The target is a bacterial anti-sigma factor antagonist. Its binding site is a mostly helical surface that combines nonpolar side chains with polar and charged ones.

Target sequence: MRTREHSDQGVQVLAIDGEIDLACSPDLRTLLHAYAKKKSPALLLDFQGVTYVDSSGLATLIEYVRLAQPFGGKFGLAHVSERVRTIFDLVRLSEFFPIYPTLAEARAALLAAPGV

Starting design, a minibinder of 93 residues: SNRNYERGENATRKEKEEVYKILEVGRMLLDLMKEEGASEEELRKVVEASKDLALDYLIEKNAKKLEKAVEDLDSLEDKMDAILEIVQEDINA

Predicted complex (target, then binder):
């Protein structure tokens, strides 16, 4: 797993390349915990380079949603491939946090309702 | 129902263990959705998807046990807990 970070119009973007599995989930967890510690108002994961996610990866994503709740941090995914989307659909994960077709749509949605 | 049990008979222990971990994510999702005020219908969909996933990997004996348990139990939480328990039993069989 490789990652690239940037901020775009007040949205923190994390681009991820490769597989998110048991071997890589601790590294992803560390990054997400850092964003939660900073109380990032909006976090967007760019999944364009993500080829696979296992159960440890799924749990790590859900954990961030829980960590962000106290400060009202927003969270979304963009560019989720058909294969990865199928994994998310097995437990209806897409109903828990938003998944957008493009970064532009995701960014617009995360900016539309500044935190309460 | 007329379910084909071939997947469960041929699935490896490692494949069933990954299914169990995905079902644990489903159990966590159920709790978080309830905390956020999701409707009963939305919650039921998570339980149904979890049941269908489990049925694809269980041997026939345990798949029938699962269908009966989900039918007989009243709460969605109890249904999810039964799904997890029966998949674990299948792994250990």

The target's helices contribute S55, L58, A59, I62, E63, V65, R66, Q69, L90, V91, L93 and F96 to the site, and its loops add Y52, D54 and R92. All structures and binding effects here are predicted by computer, not measured. Each design adds one binder mutation to the running best, which at first is the starting design.

## Design 1: I22S

If the I22S variant were built, would it beat the running best at binding the target? Probably not; it is predicted to fall short.

On the binder's second helix, a nonpolar isoleucine becomes a small, polar serine. Neither version can be placed reliably on the target, so there are no contacts to compare, though the loss of nonpolar surface is a plausible cost.

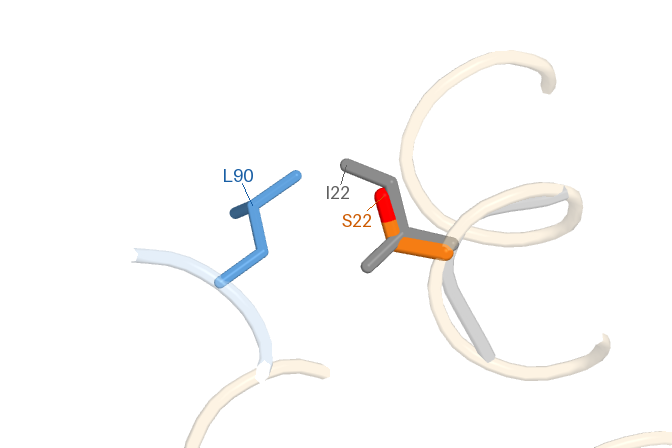
I22S near target L90, with the old binder laid onto the new pose, the old side chain in gray, the new one in orange and the target's residue in blue. Only one of the repeated predictions is pictured each time, with dashes for its possible hydrogen bonds; the text goes by what most predictions agree on, which may be fewer bonds.

## Design 2: I22L

Would the I22L variant bind the target less well than the running best? No, it is predicted to bind far better.

With isoleucine the binder has no well-defined position on the target; with leucine it has one, and L22 rests against target S55. The side chains are equal in size, but leucine branches farther from the backbone, which probably suits both the helix and the available space. I22L is carried forward as the running best.

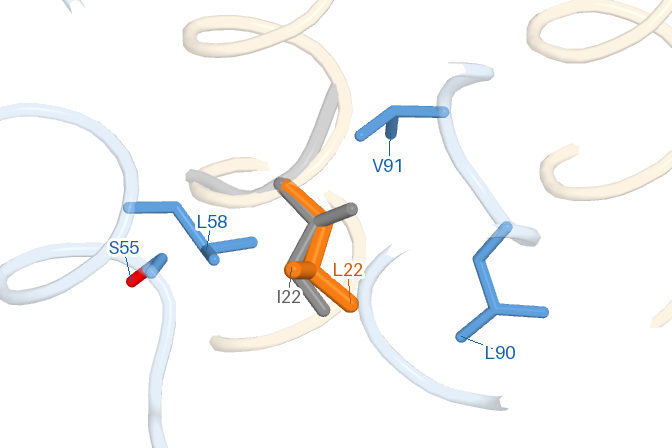
I22L with target S55, L58, L90 and V91.

## Design 3: V25I

Is the V25I variant worse at binding the target than the running best? Yes, it is predicted to be much worse.

Binder V25, on the second helix, fits against target S55, L58 and A59, whereas isoleucine keeps only A59. Farther along, binder L32 loses target V65 and binder M33 loses target F96. The spot may be so snug that an extra carbon nudges the helix away.

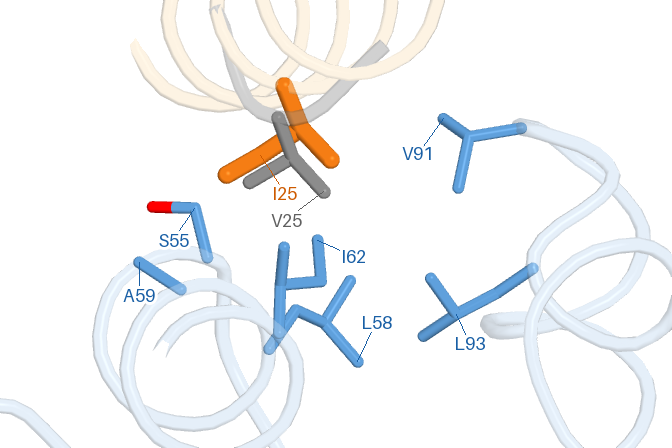
V25I among target S55, L58, A59, I62, V91 and L93.

## Design 4: M28L

Would a binder made with M28L outdo the running best? Probably not; its computed binding falls far short.

On the second helix, binder M28 lies against target A59 and I62. Leucine only grazes target I62 and R66, and binder L53 loses its contact with target L90. Methionine's longer, flexible chain seems to follow this surface in a way that branched leucine cannot.

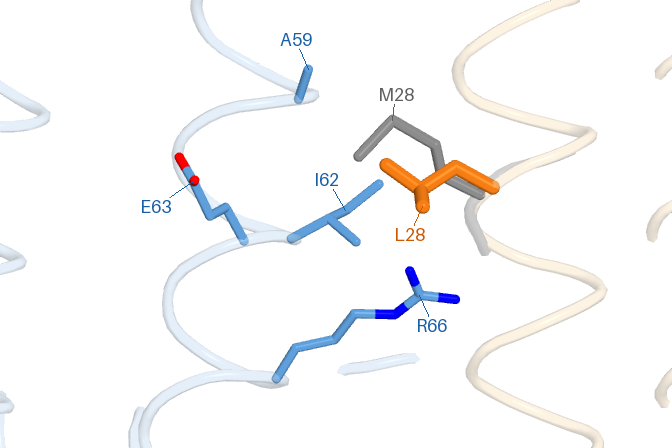
M28L with target A59, I62, E63 and R66.

## Design 5: L29K

Would the L29K variant bind less well than the running best? Yes, far less well, according to the prediction.

Binder L29 reaches from the second helix to target L93 and F96, both hydrophobic. With lysine, the binder has no reliable placement. The likely reason is the cost of taking a charged group out of water and setting it on a nonpolar patch.

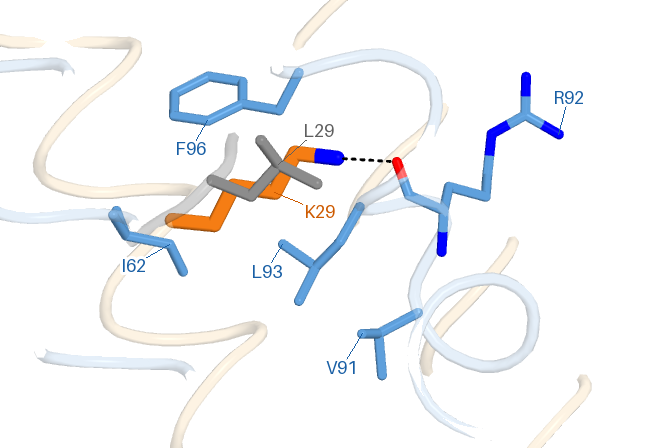
L29K near target I62, V91, R92, L93 and F96.

## Design 6: L53R

Is the L53R variant a poorer binder than the running best? Yes, it is expected to be much poorer.

Binder L53, on the third helix, meets target L90 in a leucine-to-leucine contact. Arginine leaves the arrangement of the complex uncertain. Its greater size, its charge or both probably conflict with this nonpolar spot.

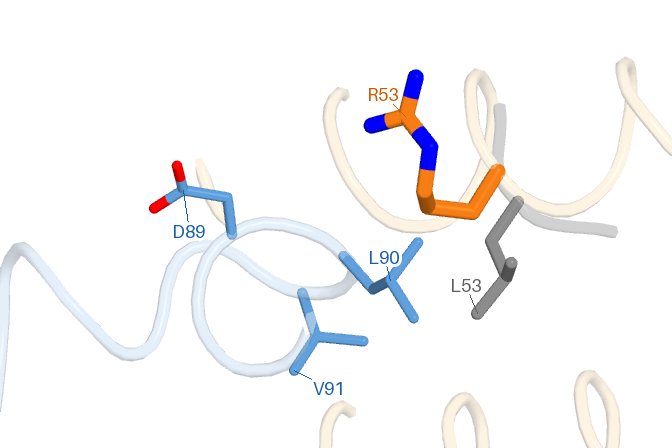
L53R beside target D89, L90 and V91.

## Design 7: E18D

Assuming the E18D variant were built, would it beat the running best? Probably not; their predicted binding is about even.

Binder E18, on the second helix, hydrogen-bonds to target S55, including its backbone, but also lies near the negative charge of target D54. The shorter aspartate makes no lasting contact with the target. Giving up the bonds may be offset by escaping the repulsion. The running best keeps E18.

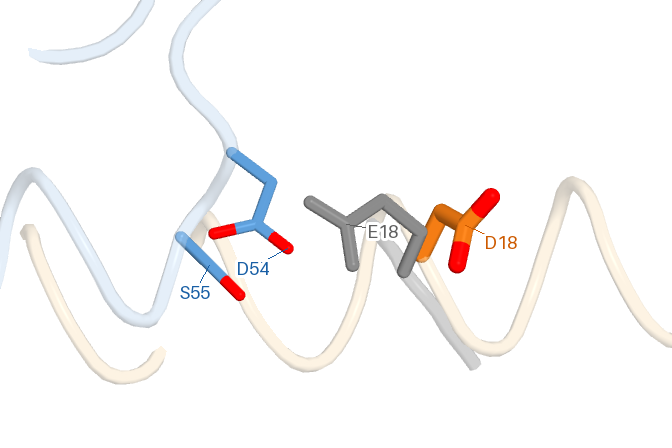
E18D with target D54 and S55.

## Design 8: V46L

Would the V46L variant hold the target less well than the running best? Yes, its modelled binding is far weaker.

From the third helix, binder V46 just brushes target V91 and R92. Leucine makes fuller contact with R92, so the contacts do not explain the drop. One possibility is that the larger side chain crowds the binder's own helices.

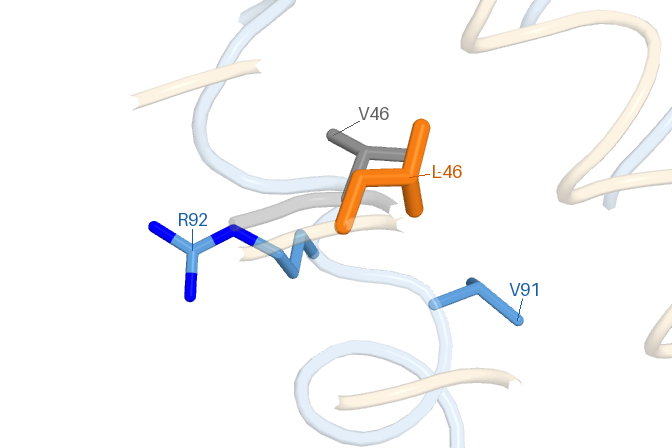
V46L next to target V91 and R92.

## Design 9: K45L

Is the K45L variant worse at binding than the running best? Yes, by a wide predicted margin.

Binder K45, on the third helix, lies against target R92 even though both are positively charged. Leucine removes that pairing of like charges, yet the binder no longer docks in a clear way. The position may favor a long side chain with a polar tip that can remain in water.

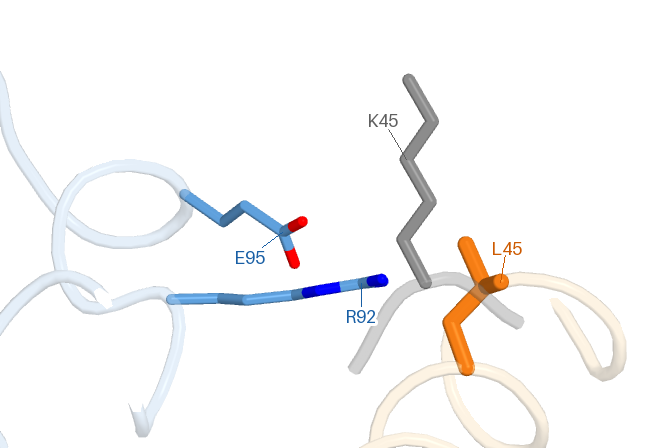
K45L with target R92 and E95.

## Design 10: E18K

If it were made, would the E18K variant bind better than the running best? Probably not; it is predicted to fall far behind.

Lysine might be expected to attract target D54, but it replaces the binder glutamate that hydrogen-bonds to target S55, and no dependable binding geometry emerges. Aspartate gives up those bonds at no clear cost, so lysine's length or positive charge probably adds a problem of its own.

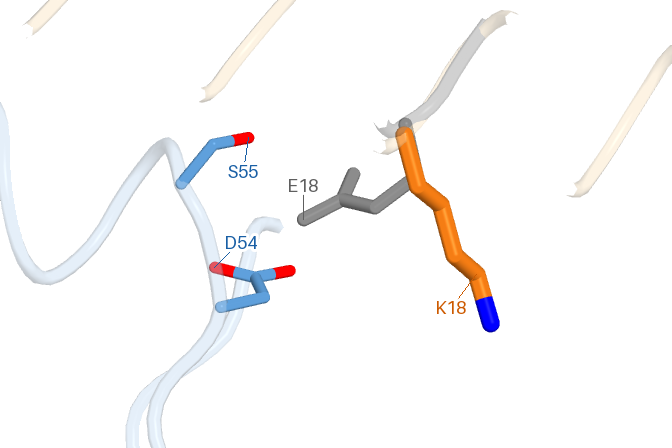
E18K near target D54 and S55, with the variant laid onto the earlier design's pose.

## Design 11: E18H

Would the E18H variant bind less well than the running best? Yes, it is computed to bind far less well.

An imidazole ring replaces the acidic group that bonds to target S55, and the binder's position becomes uncertain. Taken with the aspartate and lysine results, this suggests that binder position 18 prefers an acid despite nearby target D54. The contacts do not show why.

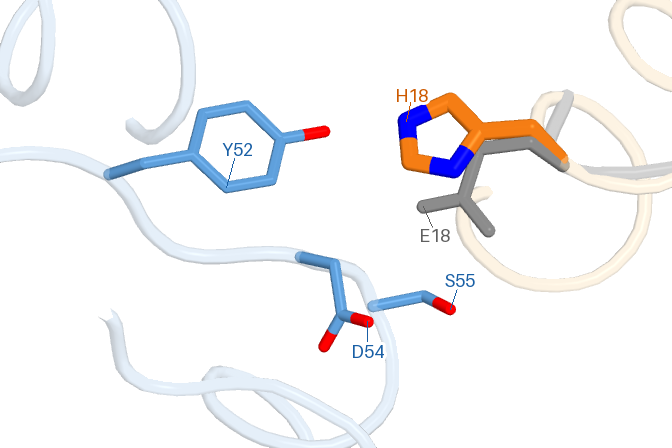
E18H near target Y52, D54 and S55, with the variant overlaid on the earlier design's pose.

## Design 12: E35D

Is the E35D variant worse at binding the target than the running best? No, it is predicted to be roughly equivalent.

Binder E35, on the second helix, forms a salt bridge with target R66, and aspartate preserves it. The pairing apparently tolerates a shorter acid, perhaps because arginine is flexible enough to adjust. With no gain from the mutation, E35 stays.

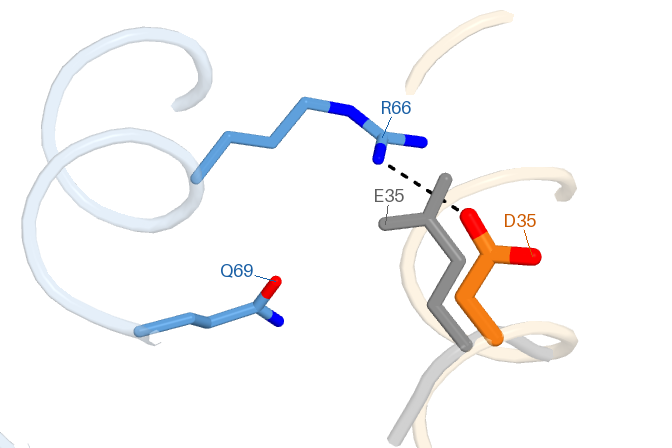
E35D with target R66 and Q69.

## Design 13: Y20F

Would a binder built with Y20F beat the running best? Probably not; the two are expected to bind about equally.

The mutation removes a hydroxyl group from an aromatic ring on the binder's second helix. Neither tyrosine nor phenylalanine keeps up a contact with the target, which probably explains the lack of effect. Y20 is retained.

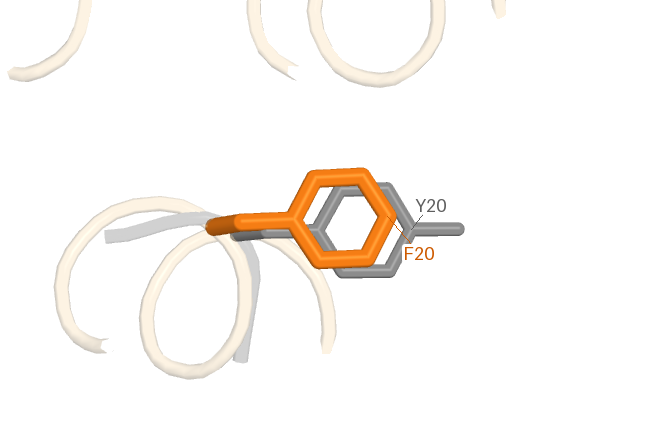
Y20F, with no target residue close enough to be drawn.

## Design 14: K45Q

Would the K45Q variant bind more weakly than the running best? Yes, its predicted binding is weaker.

Glutamine still lies against target R92, as the binder's lysine does, and it adds a hydrogen bond to that residue, so the contacts do not account for the loss. The setback is smaller than with leucine, consistent with a preference for polarity here. Lysine's charge might also help within the binder itself.

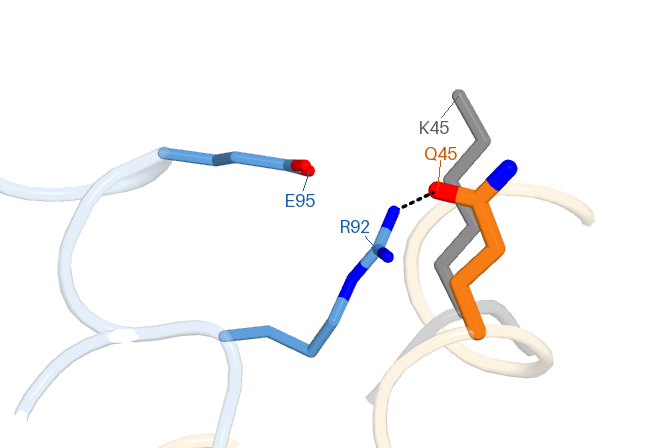
K45Q beside target R92 and E95.

## Design 15: L53F

Is the L53F variant a worse binder than the running best? Yes, it is modelled as far worse.

Phenylalanine keeps leucine's contact with target L90, but binder E18 loses a hydrogen bond to target S55 and is no longer close to target D54. Since E18D sheds those contacts with little effect, their loss here probably signals a wider shift caused by the bulky ring. Excess size at binder position 53 would also fit the arginine result.

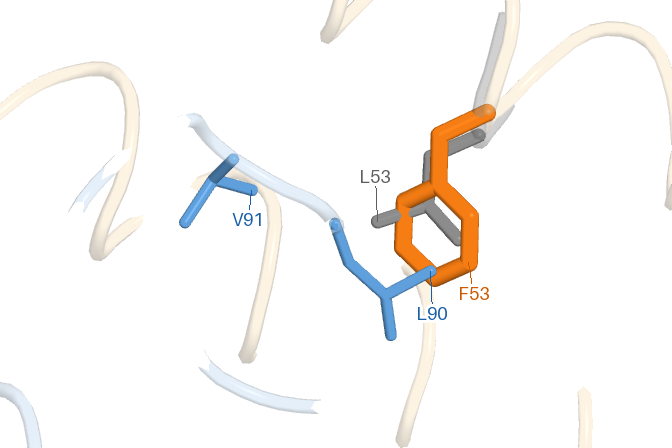
L53F with target L90 and V91.

## Design 16: K21G

Assuming the K21G variant were built, would it beat the running best at binding the target? Most likely, yes; it is predicted to bind better.

On the second helix, binder K21 only skims target S55, and so does glycine. The gains appear a turn away on either side, where binder E18 now nestles against target S55 and binder V25 reaches target L93. Glycine usually destabilizes a helix, but removing the long side chain may let this one settle closer to the target. K21G joins I22L in the running best.

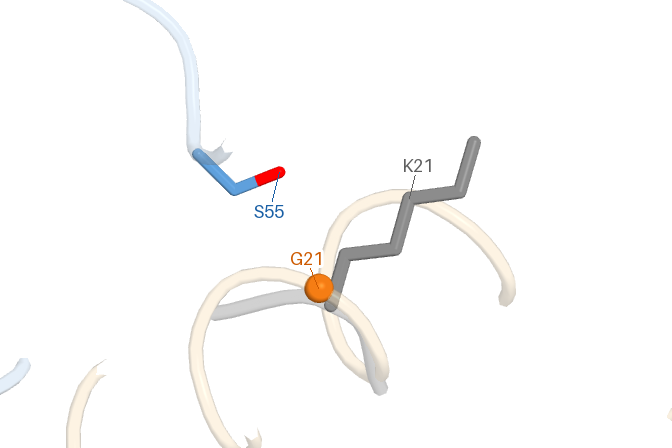
K21G next to target S55.

## Design 17: M33Q

Would the M33Q variant bind less well than the running best? No, it is predicted to bind about as well.

Binder M33, on the second helix, leans on target F96, and glutamine does the same. Both are unbranched and similar in length, so shape may matter more here than a nonpolar tip. The mutation is not carried forward.

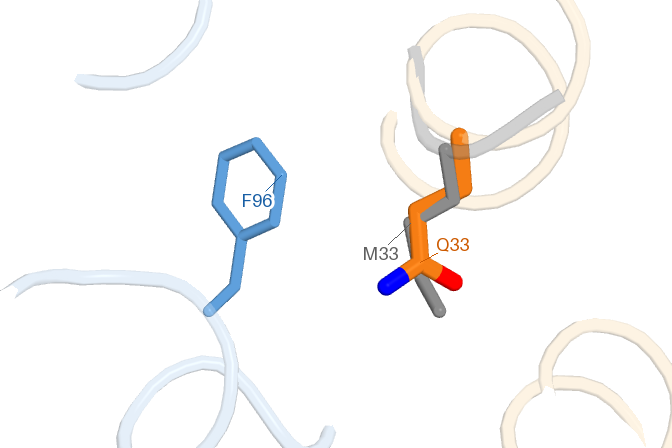
M33Q with target F96.

## What this target wants from a binder

The best design overall is design 16, which carries I22L and K21G and is predicted to bind far better than the starting design.

Final sequence: SNRNYERGENATRKEKEEVYGLLEVGRMLLDLMKEEGASEEELRKVVEASKDLALDYLIEKNAKKLEKAVEDLDSLEDKMDAILEIVQEDINA

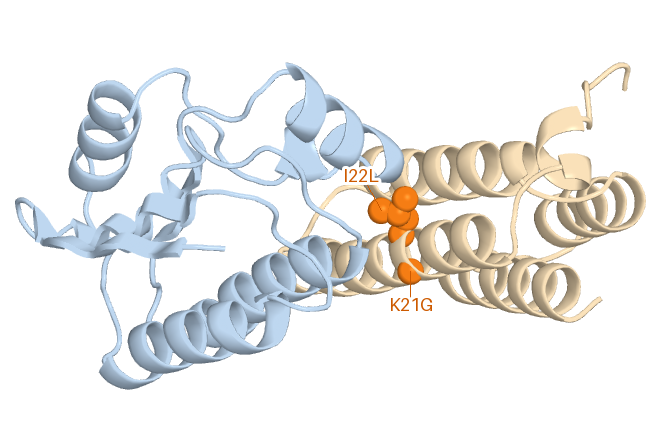
The whole final complex, with the target in pale blue, the binder in pale orange and the K21G and I22L mutations as orange spheres.

The predictions favor a binder that lays a closely fitted, nonpolar face of its second helix across the site. Binder L22 meets target S55, and binder V25 fits among target S55, L58, A59, I62 and L93. Binder M28 covers target A59 and I62, while binder L29, L32 and M33 gather around target F96. Leucine is preferred at binder positions 22 and 29, valine at 25 and methionine at 28, whereas 33 also accepts glutamine. Glycine is favored over lysine at 21, apparently because it lets its neighbors pack more closely.

Around this core, the predictions favor polar residues. Binder positions 18 and 35 accept either acid, with 35 pairing with target R66, and binder E36 hydrogen-bonds to target Q69. On the third helix, binder K45 and A49 rest against target R92, and lysine at 45, valine at 46 and leucine at 53 each outperform the replacements tried.

The changes to avoid, on these predictions, are extra bulk at binder positions 25, 46 and 53, a positive charge at 29, serine or isoleucine at 22, and leucine at 28. Lysine or histidine at 18 and leucine or glutamine at 45 also weaken computed binding, even though each removes a pairing of like charges with the target.